The target is ribose-5-phosphate isomerase from an unclassified Amoebophrya, possibly just one domain of it.

Target sequence: MPATAAPTAALSKQDNTMPGFQRVVIGSDHGGFGMKELLREHINARTNGSVEVKDVGCYSEDRCDYPDVAQQVAKECSVTGSSGGTLAVFVCGSGIGISIAANKVMGQDCCLVHDVTTAKYAREKMNTKAIALGGRTTGNDVAKAIMDVFLAS

Starting minibinder: SEEDEEDERWFREFLREFPGLALVLVKRLRRKGLISKKMFERFIRLVAKHLGFSEEDADDWIEHFQ

Predicted complex (target, then binder):
């Protein structure tokens, strides 16, 4: 694989392989809503629609509470009808609150990441399938780069 | 103990560098039996304090994540 095409090729492995997951479940409170929408769009573009993105809310900037959202993500991740792996993405204002809530309810650990370095650590050292981000503390390009690292397995 | 003091020094450096990952690390160290219950509780309180949470929040986390 040529290194110059690395982002798409590393994610898809479309030339030779299937991804190690088939679904991303994503959720946010109102503070993370804008970033959740951006990331949902980014995941679809990166995977050319080959990965299901299940959005559990919230669905507007109207107030919604991240503990409830974390419960919904955990519920969707436990749906075992999928034969492939499921990744989870949580967003709130700082990422801190929703990361704590996710760790209380998920069957796996959730890593709060804020840049490529922390995203690489979460993937390489902690082998996580769940991450949290802060929508008000993370720039849009950084959030996309974090997602690229997370999806690259 | 000297081992506990060394572990805490290392953990404080980790917490400073990777505050968002620290909770997961503490949970995993405890689950693998690599730190005692006493050290687990201490590290949770360090994480909670670093992230701006109260001692009551730390008590809740200790109960929930052990």
């Amino acid at each position: 694989m040529p290194a110059t095409a690395a982002p798409t090729a590393a994610l898809s492995k479309q030339d030779n392989t299937m991804p190690g997951f088939q679904r991303v479940v994503i959720g946010s409170d109102h503070g993370g809503f804008g970033m959740k929408e951006l990331l949902r769009e980014h995941i679809n573009a990166r995977t050319n629609g080959s990965v299901e993105v299940k959005d559990v809310g919230c669905y507007s900037e109207d107030r919604c509470d991240y503990p409830d959202v974390a419960q919904q993500v955990a519920k969707e991740c436990s749906v075992t009808g999928s034969s492939g792996g499921t990744l989870a993405v949580f967003v709130c204002g700082s990422g801190i609150g929703i990361s704590i809530a996710a760790n209380k309810v998920m069957g796996q650990d959730c890593c709060l990441v804020h840049d490529v370095t922390t995203a690489k650590y979460a993937r390489e050292k902690m082998n996580t399938k769940a991450i949290a981000l802060g929508g008000r503390t993370t720039g849009n390009d950084v959030a996309k780069a974090i997602m690229d690292v997370f999806l690259a397995s | 103990s000297e081992e506990d003091e060394e572990d805490e020094r290392w953990f404080r450096e980790f917490l400073r560098e990777f505050p968002g990952l620290a909770l997961v690390l503490v949970k995993r160290l405890r689950r693998k039996g690599l730190i005692s219950k006493k050290m687990f509780e201490r590290f949770i309180r360090l994480v909670a304090k670093h992230l701006g949470f109260s001692e009551e929040d730390a008590d809740d986390w200790i109960e929930h994540f052990q």

All structures and binding effects described here come from computational prediction, not from measurement.

## Variant 1: K27Q

Lys27, on the binder's second helix, hydrogen-bonds to target Asn103 and forms a salt bridge with target Asp109. Can a neutral glutamine take its place?

Prediction: K27Q greatly impairs binding, and the binder cannot be placed with confidence. Glutamine can hydrogen-bond, but probably lacks the charge and reach to serve both partners.

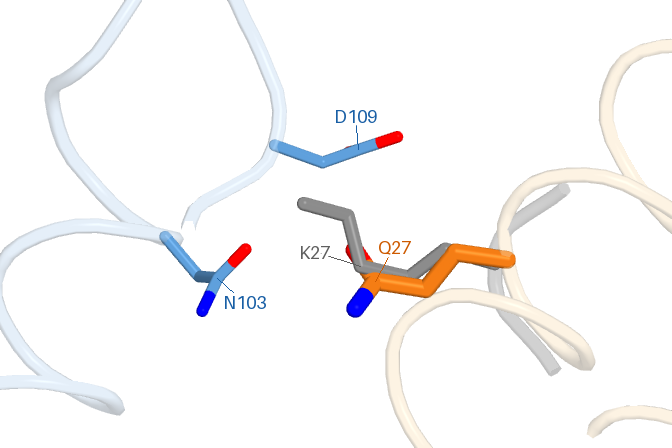
K27Q near target Asn103 and Asp109, overlaid on the parent pose, with the old side chain gray, the new one orange and the target blue. These views use one predicted model apiece and draw its polar contacts as dashes; some don't hold up in repeat predictions, and the text doesn't count them.

## Variant 2: L21F and R28K

Also on helix 2, Leu21 rests against target Cys111, Tyr121 and Met126. Arg28 pairs with target Asp109, lies against Met126 and hydrogen-bonds to its backbone. Are two conservative edits tolerated?

Prediction: The modelled interaction gets much weaker, with no reliable pose. Phenylalanine may crowd the site, or lysine may fail to match arginine's branched hydrogen bonding.

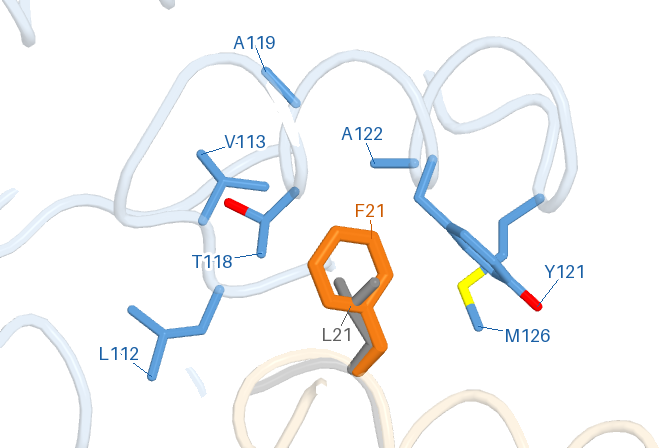
L21F overlaid near target Tyr121, Ala122 and Met126.

## Variant 3: L23W and K27H

The binder's Leu23 packs against target Asn103, which Lys27 links to Asp109. What happens with rings at both binder positions?

Prediction: The pair is strongly deleterious, leaving the binding mode uncertain. Histidine is short and mostly uncharged, and tryptophan may be too bulky, though their effects cannot be separated.

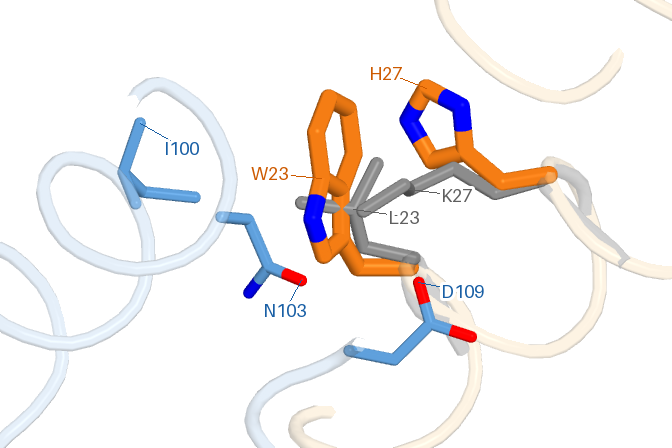
L23W and K27H overlaid near target Ile100, Asn103 and Asp109.

## Variant 4: F14L

Phe14, on the binder's first helix, lies against target Tyr121. Will a smaller hydrophobic residue do?

Prediction: F14L comes out behind. Leu14 makes no lasting target contact, although binder Leu51 now meets target Ile96. Reaching the tyrosine seems to take the larger ring.

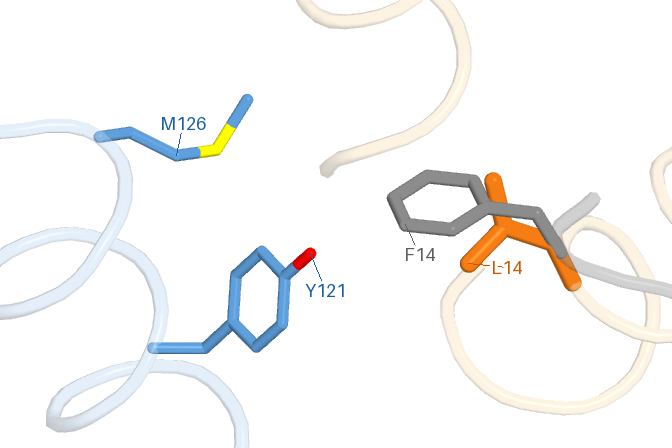
F14L beside target Tyr121 and Met126.

## Variant 5: F14A and F65A

The binder's Phe14 touches target Tyr121, while Phe65, on helix 4, covers target Asn103 and Lys104. How does the design fare with both trimmed to alanine?

Prediction: It is expected to be a far weaker binder, and no dependable pose emerges. Losing packing at two separate sites is the likely cause, but Phe65's share is unknown.

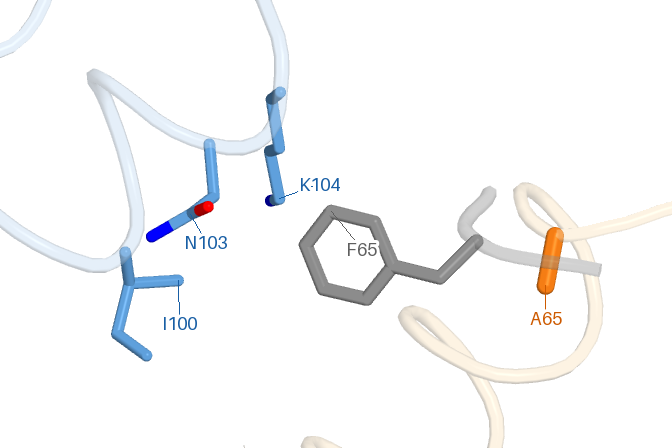
F65A overlaid near target Ile100, Asn103 and Lys104.

## Variant 6: K27L

Could a hydrophobic leucine replace the binder's Lys27 between target Asn103 and Asp109?

Prediction: This variant falls far behind and finds no convincing placement. Leucine offers neither a hydrogen-bonding side chain nor a charge, so it presumably leaves both polar partners unsatisfied.

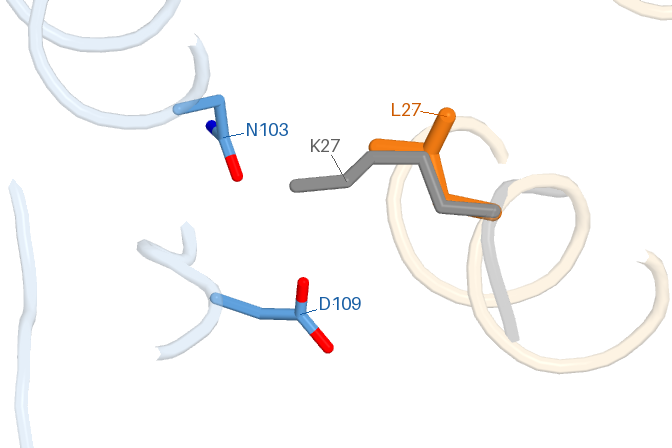
K27L overlaid near target Asn103 and Asp109.

## Variant 7: V24K and R28Q

Val24, on helix 2, nestles against target Asp109, Cys111 and Met126, and Arg28 engages Asp109 and Met126. Can the binder's positive charge move one turn along the helix?

Prediction: Binding is heavily impaired, and the pose becomes unreliable. Lysine may be too long and polar for the valine's niche, while glutamine cannot keep the salt bridge. Either could be responsible.

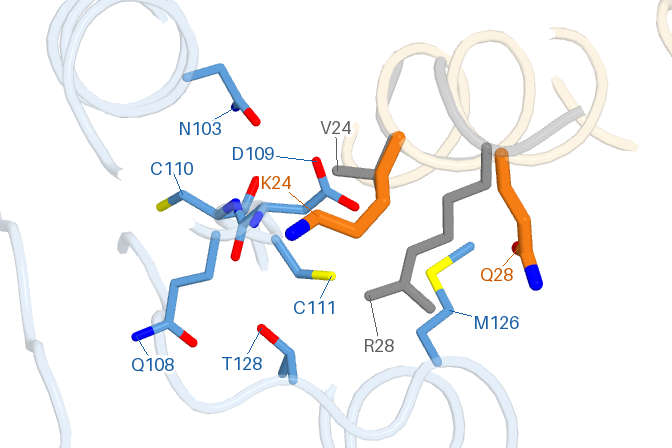
V24K and R28Q overlaid near target Asp109, Cys111 and Met126.

## Variant 8: F14L and R31K

The binder's Phe14 contacts target Tyr121, and Arg31, on helix 2, forms another salt bridge to target Asp109. What do leucine and lysine do together?

Prediction: The modelled interaction gets weaker. Neither new residue holds a steady target contact, so keeping the charge does not keep the salt bridge. Since F14L alone is also deleterious, the cost of R31K is unclear.

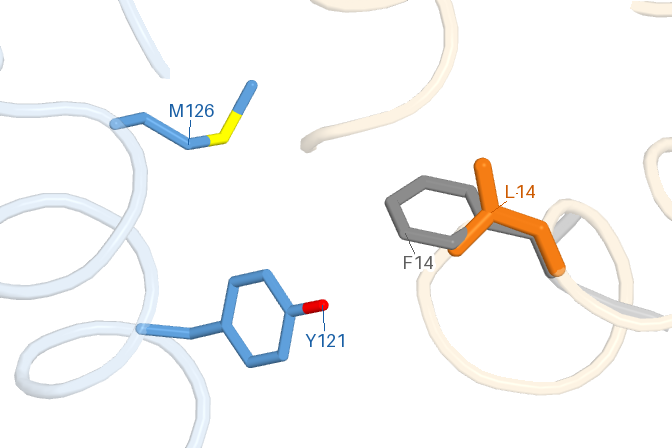
F14L, one of the two edits, beside target Tyr121 and Met126.

## Variant 9: W61M

Trp61, on the binder's fourth helix, sits against target Ile100. Is a flexible methionine enough?

Prediction: W61M is highly deleterious. Met61 still touches Ile100, as binder Phe53 now does, but binder Leu23 loses target Asn103. The broad, rigid indole may brace the surrounding interface in a way methionine cannot.

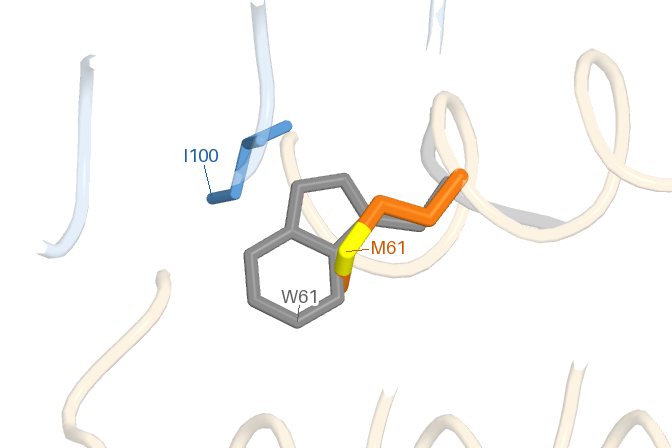
W61M beside target Ile100, with the parent overlaid on the new pose.

## Variant 10: D7Y

Asp7, on the binder's first helix, has no stable contact with the target. Does a tyrosine there make a difference?

Prediction: D7Y improves binding and joins the parent sequence. Tyr7 has no stable target contact either, so the contacts do not explain the gain. Removing a negative charge from this very acidic stretch might steady the helix.

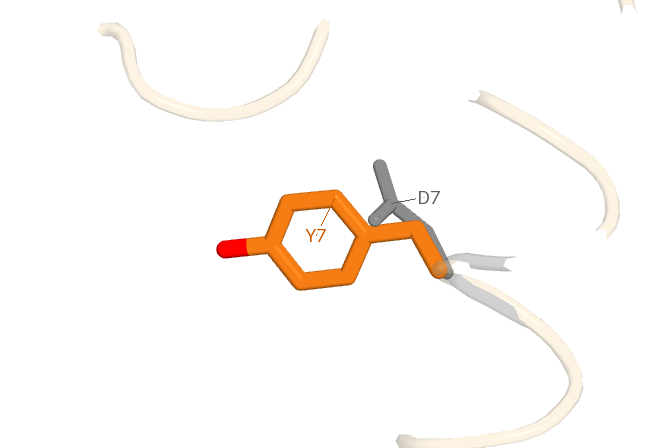
D7Y, with no target residue close enough to be drawn.

## Variant 11: L23Q and V24A

In the parent sequence, now carrying Tyr7, Leu23 touches target Asn103 and Val24 touches target Asp109, Cys111 and Met126. What if one turns polar and the other shrinks?

Prediction: The variant is expected to bind much more weakly, with no trustworthy pose. Together the edits probably strip too much nonpolar surface from the middle of the interface.

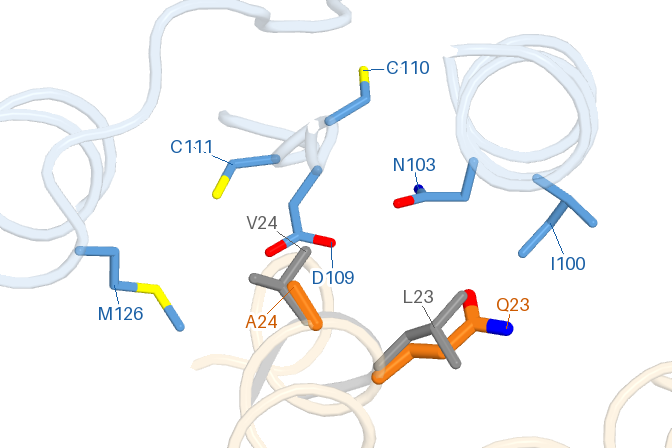
L23Q and V24A overlaid near target Asn103, Asp109, Cys111 and Met126.

## Variant 12: F14L with Tyr7

The binder's Phe14 still leans on target Tyr121. How does leucine fare with Tyr7 on the same helix?

Prediction: It comes out far behind the parent sequence. Leu14 again makes no steady contact, and a new hydrogen bond from binder Lys32 to the backbone of target Ala9 does not compensate. The ring appears to matter in both backgrounds.

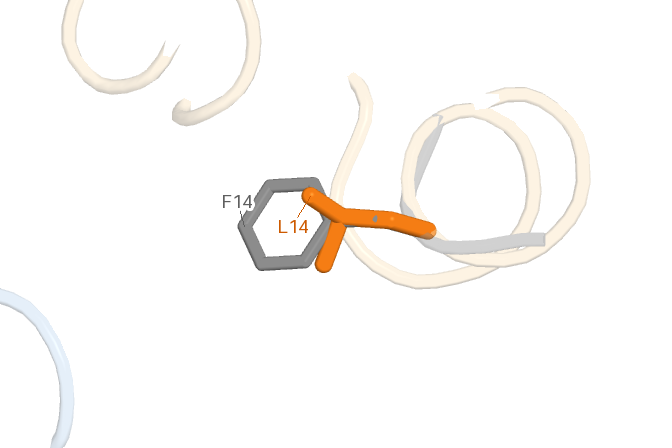
F14L, with the parent overlaid on the new pose and no target residue near enough to draw.

## Variant 13: K27N and R28W

The binder's Lys27 and Arg28 both pair with target Asp109, and also engage Asn103 and Met126 respectively. Can an amide and an indole substitute?

Prediction: These edits severely impair binding, and the binder's position is left in doubt. Tryptophan could in principle pack against methionine, but both edits remove a counter-charge for Asp109, which likely matters more.

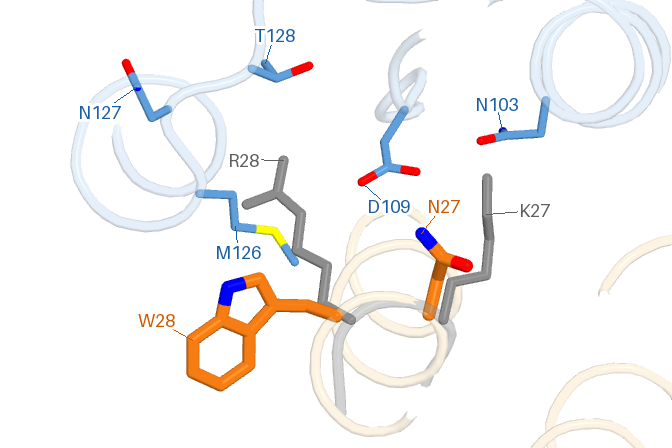
K27N and R28W overlaid near target Asn103, Asp109 and Met126.

## Variant 14: F53L and D60Y

Phe53, in a binder loop, packs against target Ile96, and Asp60, on helix 4, forms a salt bridge with target Lys104. What follows from changing both?

Prediction: The modelled interaction weakens sharply. Leu53 only grazes Ile96 and Ile100, Tyr60 hydrogen-bonds to and lies along Lys104, and binder Leu23 loses target Asn103. The tyrosine's contacts apparently cannot offset poorer loop packing, the lost charge pair, or both.

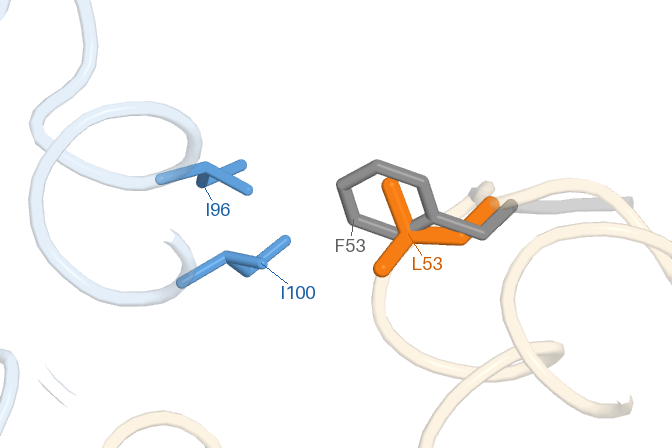
F53L beside target Ile96 and Ile100, with the parent overlaid on the new pose.

## Variant 15: F53W

Would a larger ring suit the spot where the binder's Phe53 meets target Ile96?

Prediction: F53W is strongly deleterious. Trp53 contacts Ile100 instead, binder Trp61 gains target Asn103 and Lys104, and binder Leu23 loses Asn103. The extra bulk seems to shift the binder into a poorer fit.

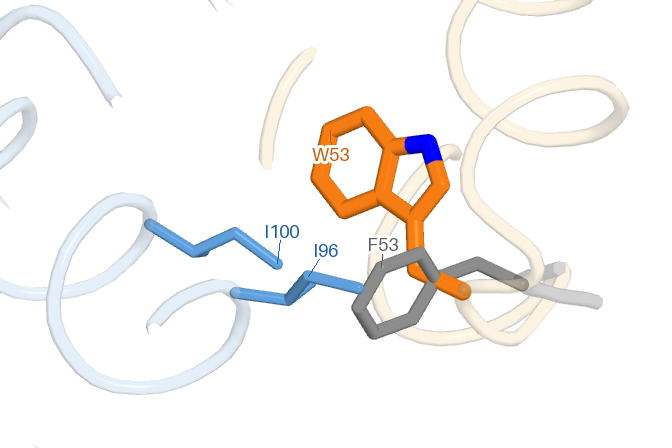
F53W beside target Ile96 and Ile100, with the parent overlaid on the new pose.

## Variant 16: K27R

The binder's Lys27 bridges target Asn103 and Asp109. Can arginine, with the same charge, do that job?

Prediction: K27R is expected to be a much weaker binder. Arg27 hydrogen-bonds to the Asn103 backbone but misses Asp109. Binder Arg31 also loses Asp109, and binder His64 loses its hydrogen bond to the target's Lys104 backbone, although binder Phe53 gains target Ile100. The site apparently needs lysine's shape as well as its charge.

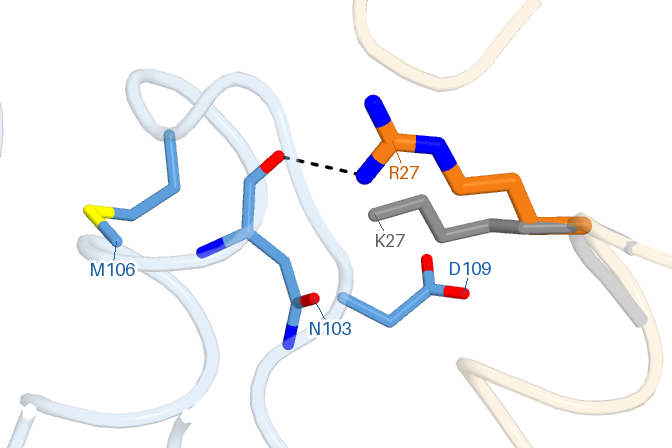
K27R near target Asn103, Met106 and Asp109, with the parent overlaid on the new pose.

## Variant 17: L25A and L51F

Leu25, on the binder's second helix, only brushes target Met126, and Leu51, on helix 3, has no persistent target contact. What comes of shrinking one and enlarging the other?

Prediction: The pair is beneficial, and both edits are kept. Phe51 packs against target Ile96 and Leu112. Ala25 meets target Leu11, as do binder Trp10 and Phe14, while binder Leu21 gains target Ala122. Alanine may make room for the target's N-terminal segment while phenylalanine extends the hydrophobic contact, but neither edit is tested alone.

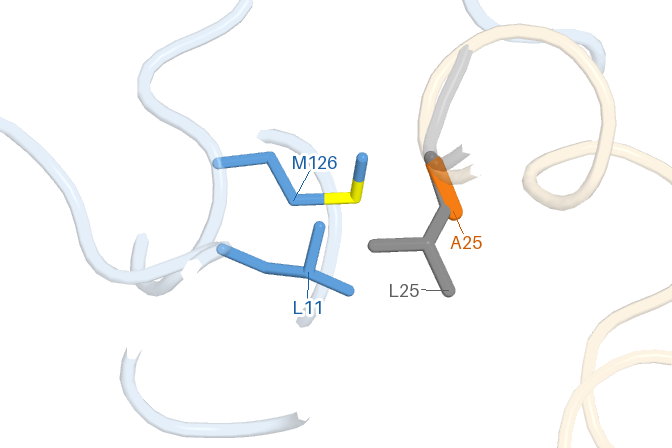
L25A beside target Leu11 and Met126, with the parent overlaid on the new pose.

## What this target wants

The best design carries D7Y, L25A and L51F. It has a confidently modelled interface and is predicted to bind far better than the starting design.

Final sequence: SEEDEEYERWFREFLREFPGLALVAVKRLRRKGLISKKMFERFIRLVAKHFGFSEEDADDWIEHFQ

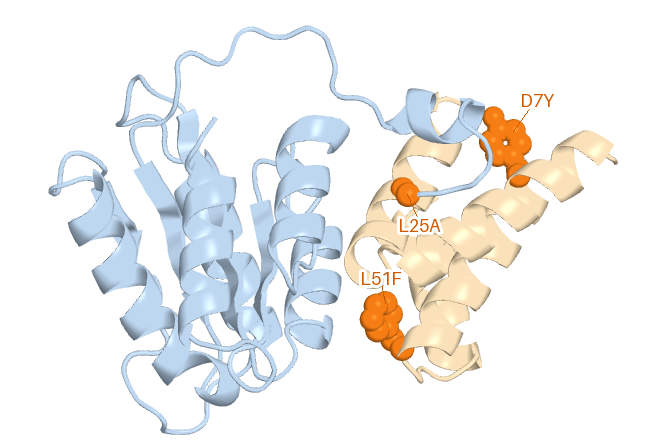
The final complex, with the target pale blue, the binder pale orange and the edited side chains as orange spheres.

The predictions favor a second helix that brings Lys27, Arg28 and Arg31 to target Asp109. The evidence is firmest for Lys27, where even arginine is deleterious. Alongside, compact hydrophobic residues at binder positions 21, 23 and 24 cover target Asn103, Cys111 and Met126, and the backbone of binder Gly20 hydrogen-bonds to that of target Leu112.

Around this core, they favor aromatic side chains on the binder: Phe14 and Phe18 at target Tyr121, Phe51 and Phe53 at Ile96, Trp61 at Ile100, and Phe65 at Asn103 and Lys104, with Asp60 pairing with that lysine. A small residue at binder position 25 accompanies packing against the target's N-terminal segment, where binder Tyr7 and Trp10 reach target Pro7 in the final model.

They argue against replacing the binder's Lys27, shrinking Phe14 or Trp61, and enlarging Phe53. Paired edits also warn against disturbing binder positions 21, 23, 24 and 28. The predicted gains come from changing residues that start with little or no target contact, while leaving the established contacts in place.